The target is small nuclear ribonucleoprotein F.

Target sequence: QSLPLNPKPFLNGLTGKPVMVKLKWGMEYKGYLVSVDGYMNMQLANTEEYIDGALSGHLGEVLIRCNNVLYIRGVEEEEEDGEMRE

Starting minibinder sequence: SLNVLFFQEITLRGYKVMLINEMIIEEGEDGNYHPNISEEVDYFFTDEDITEEEIEEILADPEVQEAIEEAKEDLIEEAEEQAEAILQDFLNSQ

Computed backbone of the complex, before any changes:
């Protein structure tokens, strides 16, 4: 058996939830983690791209190859304009 | 608490290997949030062409085992370098 093992318990806990994925290349993606395959490739939905902290685009569904990932973490849903922007 | 999973790719004998480490940002007894970085680093071969037999041969080499341990230390150091920024992002989102 030569298939990669994945750290499924942690990532299964994030499935269906908002995540932030930071790539080795500096961009960040916020979206909902839809699935993780056996090679740790990650499918995100409703994905926004951030460059230097600023929204640069809306990508919808995105497949991220794990070799491009620096880290992944969960995110709290942000409050609308009232707490974070004042 | 916030769980963060770090990734780093290396090459062993021409094959790609992914290392994975977890960091947890959690409230300590002092009431402050702290990053706690796991000492355990998992890894797996991500190359589609590698066979189980080749994996066993590669991992039997002591120099490969030493390279894996060095890469694990490097990934933990990377997590340590990212920890403050991630902590601040977490605190700002509370």
């Amino acid at each position: 058996q030569s298939l990669p093992l994945n750290p499924k318990p942690f990532l299964n806990g994030l499935t269906g939830k908002p995540v932030m994925v930071k790539l080795k290349w500096g961009m960040e993606y916020k979206g909902y983690l839809v699935s993780v395959d056996g090679y740790m490739n990650m499918q995100l939905a409703n994905t926004e791209e951030y460059i230097d902290g600023a929204l640069s685009g809306h990508l919808g569904e995105v497949l991220i190859r794990c070799n491009n990932v620096l880290y992944i973490r969960g995110v709290e849903e942000e409050e609308e304009d009232g707490e974070m922007r004042e | 608490s916030l769980n963060v999973l770090f990734f780093q790719e290396i090459t062993l004998r021409g094959y790609k290997v992914m290392l994975i480490n977890e960091m947890i940002i959690e409230e300590g007894e002092d009431g402050n949030y702290h990053p706690n970085i796991s000492e355990e680093v998992d890894y797996f071969f991500t190359d589609e062409d590698i066979t189980e037999e080749e994996i066993e041969e590669i991992l039997a080499d002591p120099e490969v085992q030493e390279a894996i341990e060095e890469a694990k230390e490097d990934l933990i150091e990377e997590a340590e370098e990212q920890a403050e920024a991630i902590l601040q992002d977490f605190l700002n989102s509370q």

All structures and binding effects here, however believable, are computed predictions rather than measurements.

The first mutant combines F7L and D89E. Phe7, on the binder's first strand, packs against the target's Met40, Met42, Val69 and Ile72 and makes a backbone hydrogen bond to Leu70, while Asp89, on its second helix, only grazes the target's Arg73. Predicted binding is stronger, and this becomes the best design so far, with both mutations carried forward. Leu7 keeps Met40, Val69 and the backbone bond. Glu89 forms a salt bridge with Arg73, despite the target's like-charged Glu28 nearby. Glutamate's longer reach may help, but neither mutation can be credited alone.

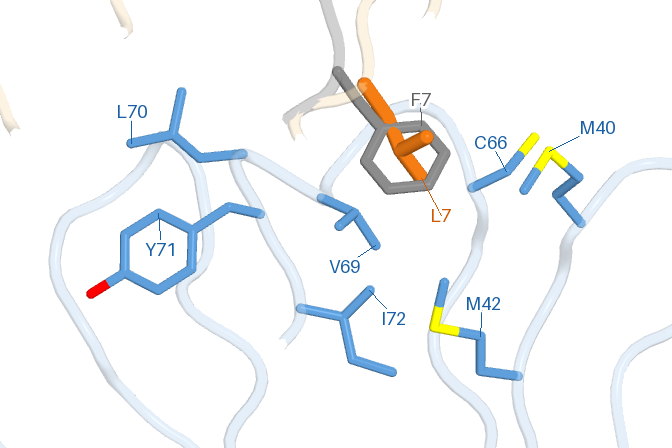
F7L beside the target's Met40, Met42, Val69 and Leu70, with the old side chain gray, the new one orange and target residues blue. Here and below, any dashes link polar atoms that lie close in one sampled model; the description keeps to bonds found in a majority of the models.

L7N replaces the leucine that rests on the target's Met40 and Val69. Predicted binding is greatly reduced. The binder has no reliable placement on the target, probably because asparagine, though close to leucine in size, brings a polar amide into a greasy site.

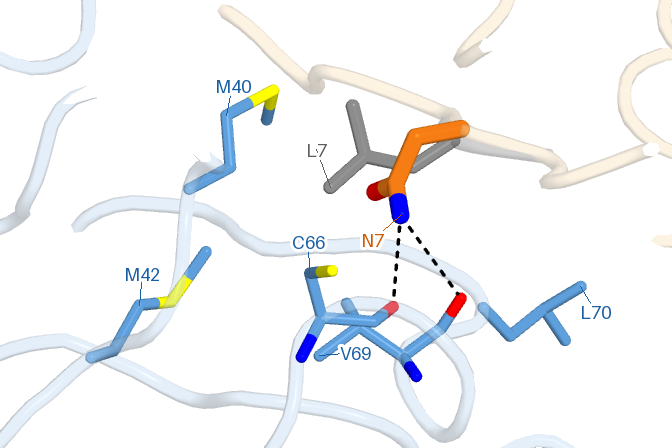
L7N with the target's Met40, Met42 and Val69.

L7E changes the same leucine, together with I20M on the second strand, where isoleucine touches the target's Pro7. This mutant is predicted to bind far more weakly. No trustworthy complex emerges. Burying a charge against Met40 and Val69 is a likely cost, though I20M may contribute.

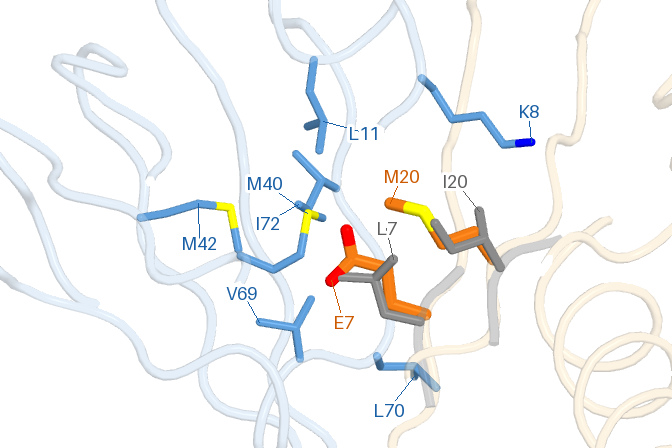
L7E and I20M near the target's Leu11, Met40 and Val69.

Next come L5N and L7Y. The binder's Leu5 packs on the target's Phe10 and Leu11 and bonds to the backbone of Ile72, while Leu7 covers Met40 and Val69. Predicted affinity is much lower. The bound position is uncertain; losing a hydrophobic anchor and crowding its neighbouring site could both matter.

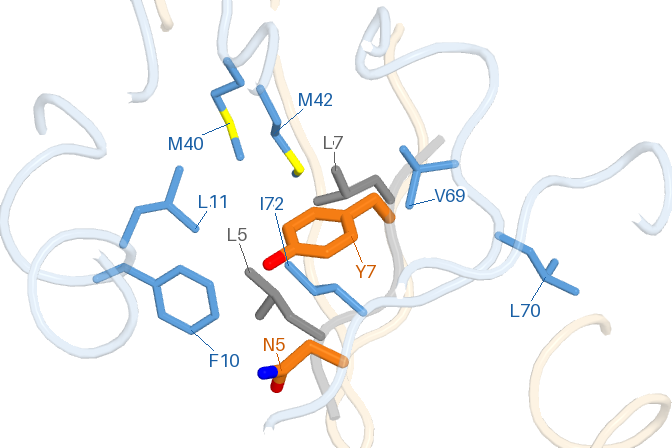
L5N and L7Y with the target's Phe10, Leu11, Met40 and Val69.

M18L alters a second-strand methionine that lies against the target's Cys66. Predicted binding is much weaker. Leu18 touches both Cys66 and Met40, while the binder's Asn3 loses the target's Phe10 and its Glu48 loses a hydrogen bond to Tyr39. Perhaps a branched side chain fits less well than flexible methionine and shifts the binder.

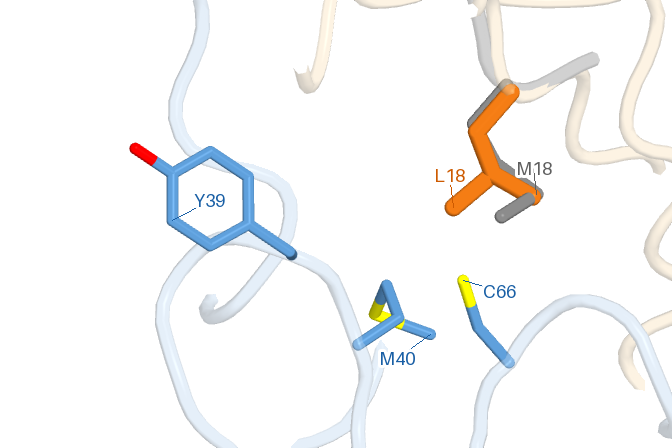
M18L beside the target's Tyr39, Met40 and Cys66.

Q82H is paired with Q94F. Gln82, on the second helix, leans on the target's Leu70, and Gln94, at the binder's tail, makes no lasting contact. The result is a large drop in predicted affinity. His82 still touches Leu70 and Phe94 finds no partner, so the contacts leave the loss unexplained.

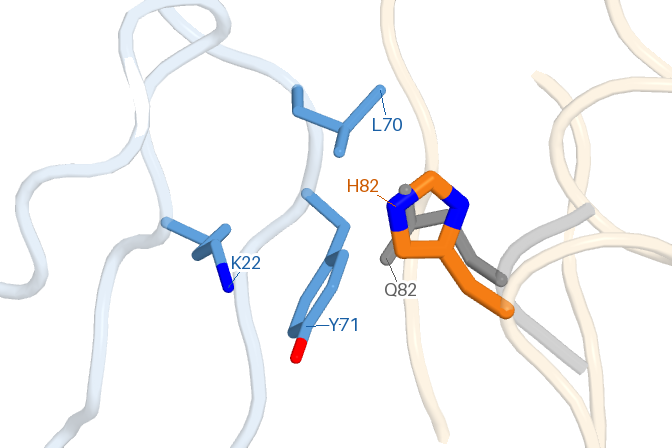
Q82H with the target's Lys22, Leu70 and Tyr71.

I86R and Q94T change a helix isoleucine that packs on the target's Tyr71, along with the free tail glutamine. Predicted binding is sharply reduced. No dependable binding arrangement is found. Arginine plausibly spoils a nonpolar contact and brings positive charge near the target's Lys22, although the tail mutation is not separately tested.

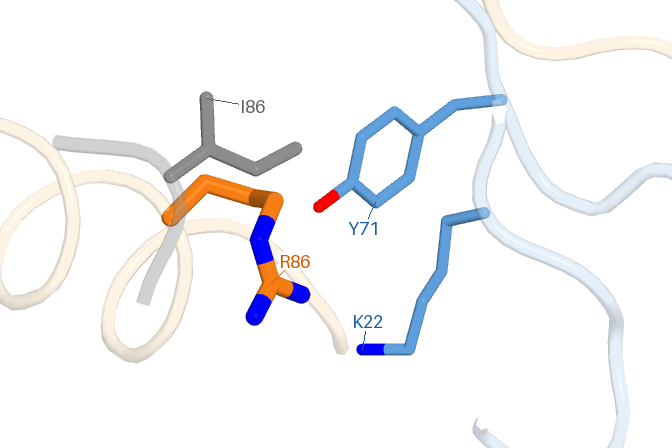
I86R near the target's Lys22 and Tyr71.

D42N removes the charge from a fourth-strand aspartate that has no persistent contact with the target. The mutant is predicted to bind much more weakly. The binder's Asn42 and Ile20 now touch the target's Phe10, while its Asn3 lets go of that ring. This reshuffling offers no clear reason for so large a loss.

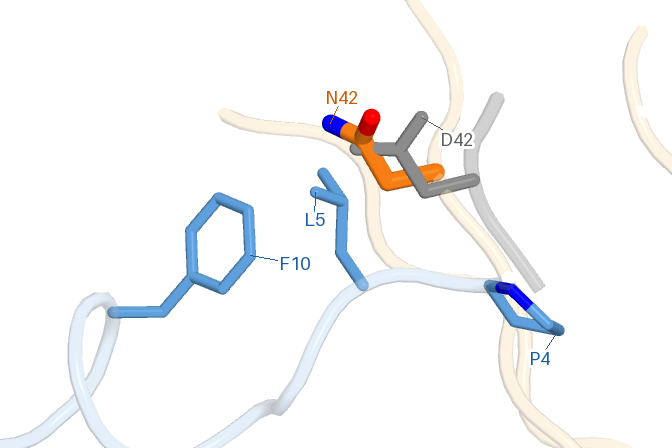
D42N with the target's Pro4, Leu5 and Phe10.

Another mutant joins E22F to Q82R. Glu22, on the second strand, has no regular partner on the target, and Gln82 rests on the target's Leu70. Predicted affinity is far lower. The new phenylalanine reaches the target's Phe10, and Arg82 keeps Leu70 but sits close to the target's Lys22. Repulsion there may be responsible, though the ring's own effect is unknown.

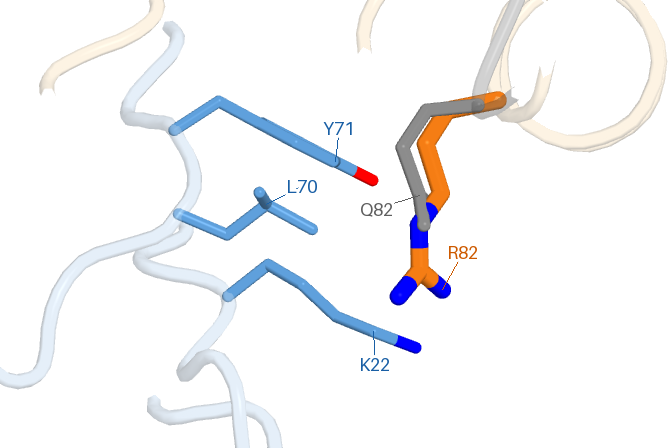
Q82R beside the target's Lys22, Leu70 and Tyr71.

Q82Y and E89R replace the helix residues that pack on the target's Leu70 and pair with its Arg73, respectively. Here predicted binding is far weaker. Tyr82 retains Leu70, while Arg89 forms a salt bridge with the target's Glu28 and faces the like charge of Arg73. The swap of partners may be a poor trade, but tyrosine's bulk could also hurt.

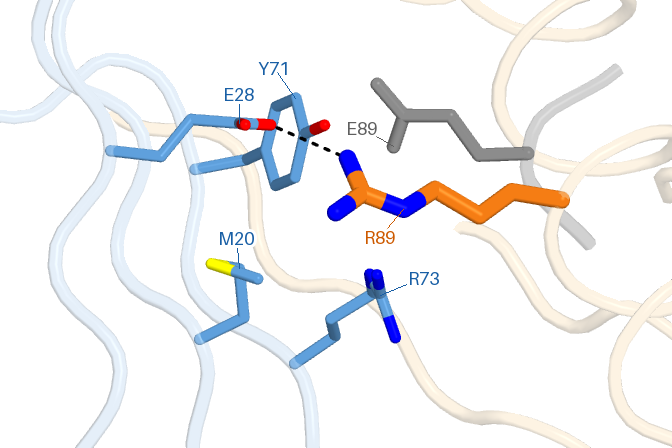
E89R with the target's Glu28, Tyr71 and Arg73.

F6Y adds a hydroxyl to the first-strand ring that packs on the target's Tyr71, and Q94V changes the unengaged tail. Predicted binding is heavily reduced. The complex cannot be modelled with confidence. The hydroxyl may lack room or a hydrogen-bond partner, though valine's part cannot be separated out.

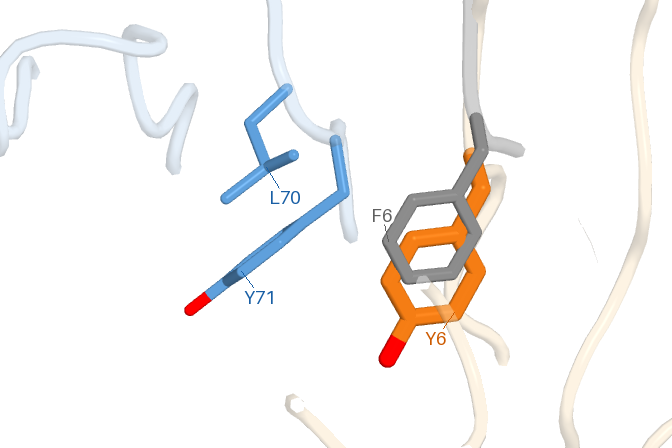
F6Y beside the target's Leu70 and Tyr71.

M18R and I20V alter the second-strand residues touching the target's Cys66 and Pro7, respectively. This pair is predicted to bind far more weakly. The binder settles into no convincing position, possibly because arginine puts charge on a nonpolar patch while valine shortens the reach to Pro7.

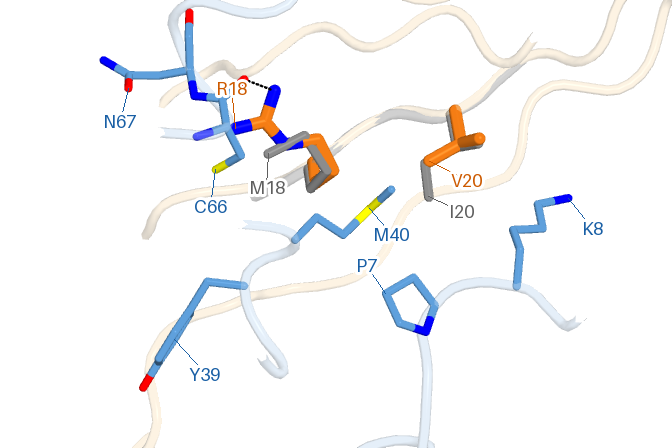
M18R and I20V with the target's Pro7, Met40 and Cys66.

L5I swaps the leucine on the target's Phe10 and Leu11 for its isomer. Predicted binding is essentially unchanged, and Leu5 stays in the best design so far. Isoleucine preserves both contacts and the backbone bond to Ile72, suggesting that this site accepts either branching pattern.

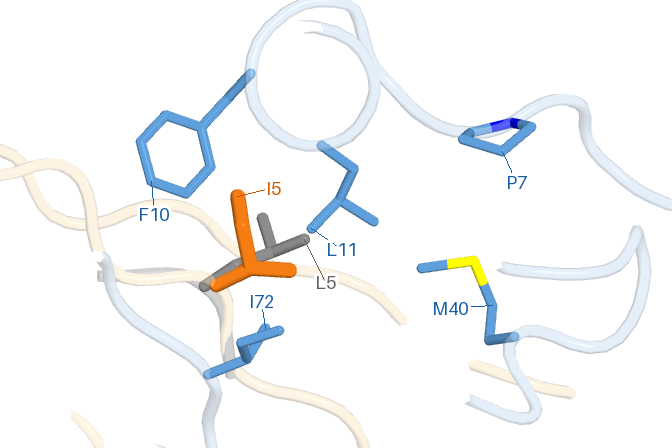
L5I with the target's Phe10, Leu11 and Ile72.

E22M replaces the second-strand glutamate that has no stable contact with the target. Predicted binding is improved, and the mutation is carried into a new best design so far. Met22 packs against the target's Leu3 and Phe10, while the binder's Leu5 and Phe6 add packing on Ile72 and Leu70, respectively. A flexible, uncharged side chain probably covers hydrophobic surface that glutamate left unused.

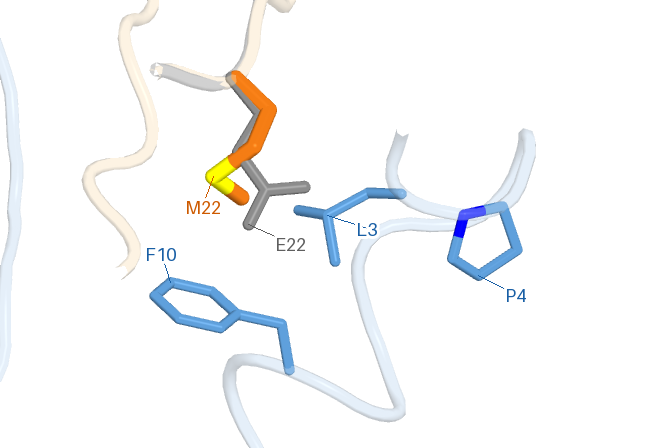
E22M beside the target's Leu3, Pro4 and Phe10.

L7Y returns, now with E89Y. Leu7 sits on the target's Met40 and Val69, and Glu89 holds the salt bridge to Arg73. Against the best design so far, predicted affinity is much lower. Tyr7 additionally reaches Met42 and Cys66, and Tyr89 packs on and hydrogen-bonds to Arg73. However, the salt bridge is gone, the binder's Gln8 loses its hydrogen bond to the target's Lys24, and its Lys16 approaches the target's Arg65. These costs may outweigh the wider packing.

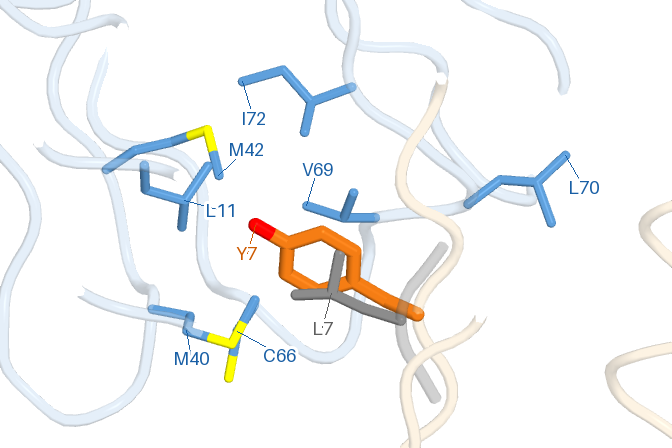
L7Y with the target's Met40, Met42, Cys66 and Val69.

S38V changes a binder loop serine that makes no sustained contact with the target. Predicted binding stays about the same, and the mutation is not kept. Valine makes no steady contact either, which probably explains the indifference.

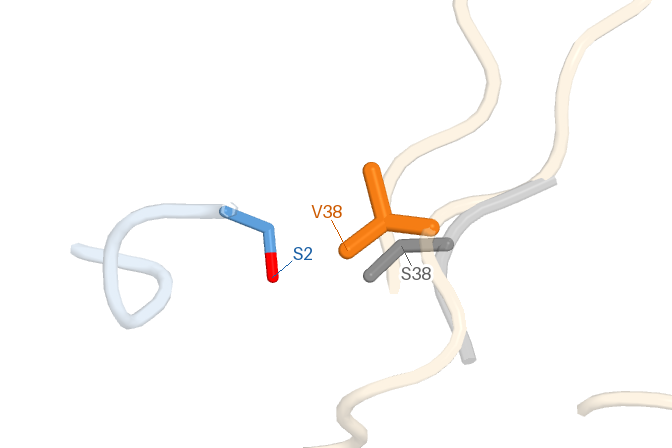
S38V with the target's Ser2.

The best design overall carries F7L, E22M and D89E. It is predicted to bind far more tightly than the starting design, with a confidently modelled interface.

Final sequence: SLNVLFLQEITLRGYKVMLINMMIIEEGEDGNYHPNISEEVDYFFTDEDITEEEIEEILADPEVQEAIEEAKEDLIEEAEEQAEAILQEFLNSQ

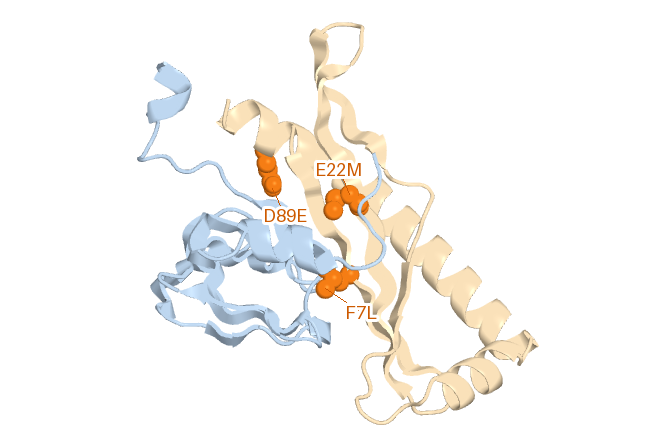
The whole final complex, with the target pale blue, the binder pale orange and side chains that differ from the start as orange spheres.

For this target, the predictions favor a binder strand that pairs through its backbone with the target's Leu70 and Ile72 and anchors itself with hydrophobic side chains. That means leucine or isoleucine at binder position 5 against Phe10 and Leu11, phenylalanine at 6 against Tyr71, and leucine at 7 against Met40 and Val69. The neighbouring strand extends the nonpolar surface, with methionine at 18 on the target's Cys66, isoleucine at 20 on Pro7, and methionine at 22 on Leu3 and Phe10. On the helix, the favored set is glutamine at 82 on the target's Leu70, isoleucine at 86 on Tyr71, and glutamate at 89 opposite Arg73.

The predictions argue against asparagine at binder position 7, leucine at 18 and asparagine at 42, each costly alone. Less certainly, since these come only in pairs of mutations, they disfavor asparagine at 5, tyrosine at 6 or 7, charge at 7 or 18, and arginine on the helix facing the target's Lys22 and Arg73. Extra contacts alone do not ensure stronger predicted binding; the favored side chains match the shape and charge of the surface they meet.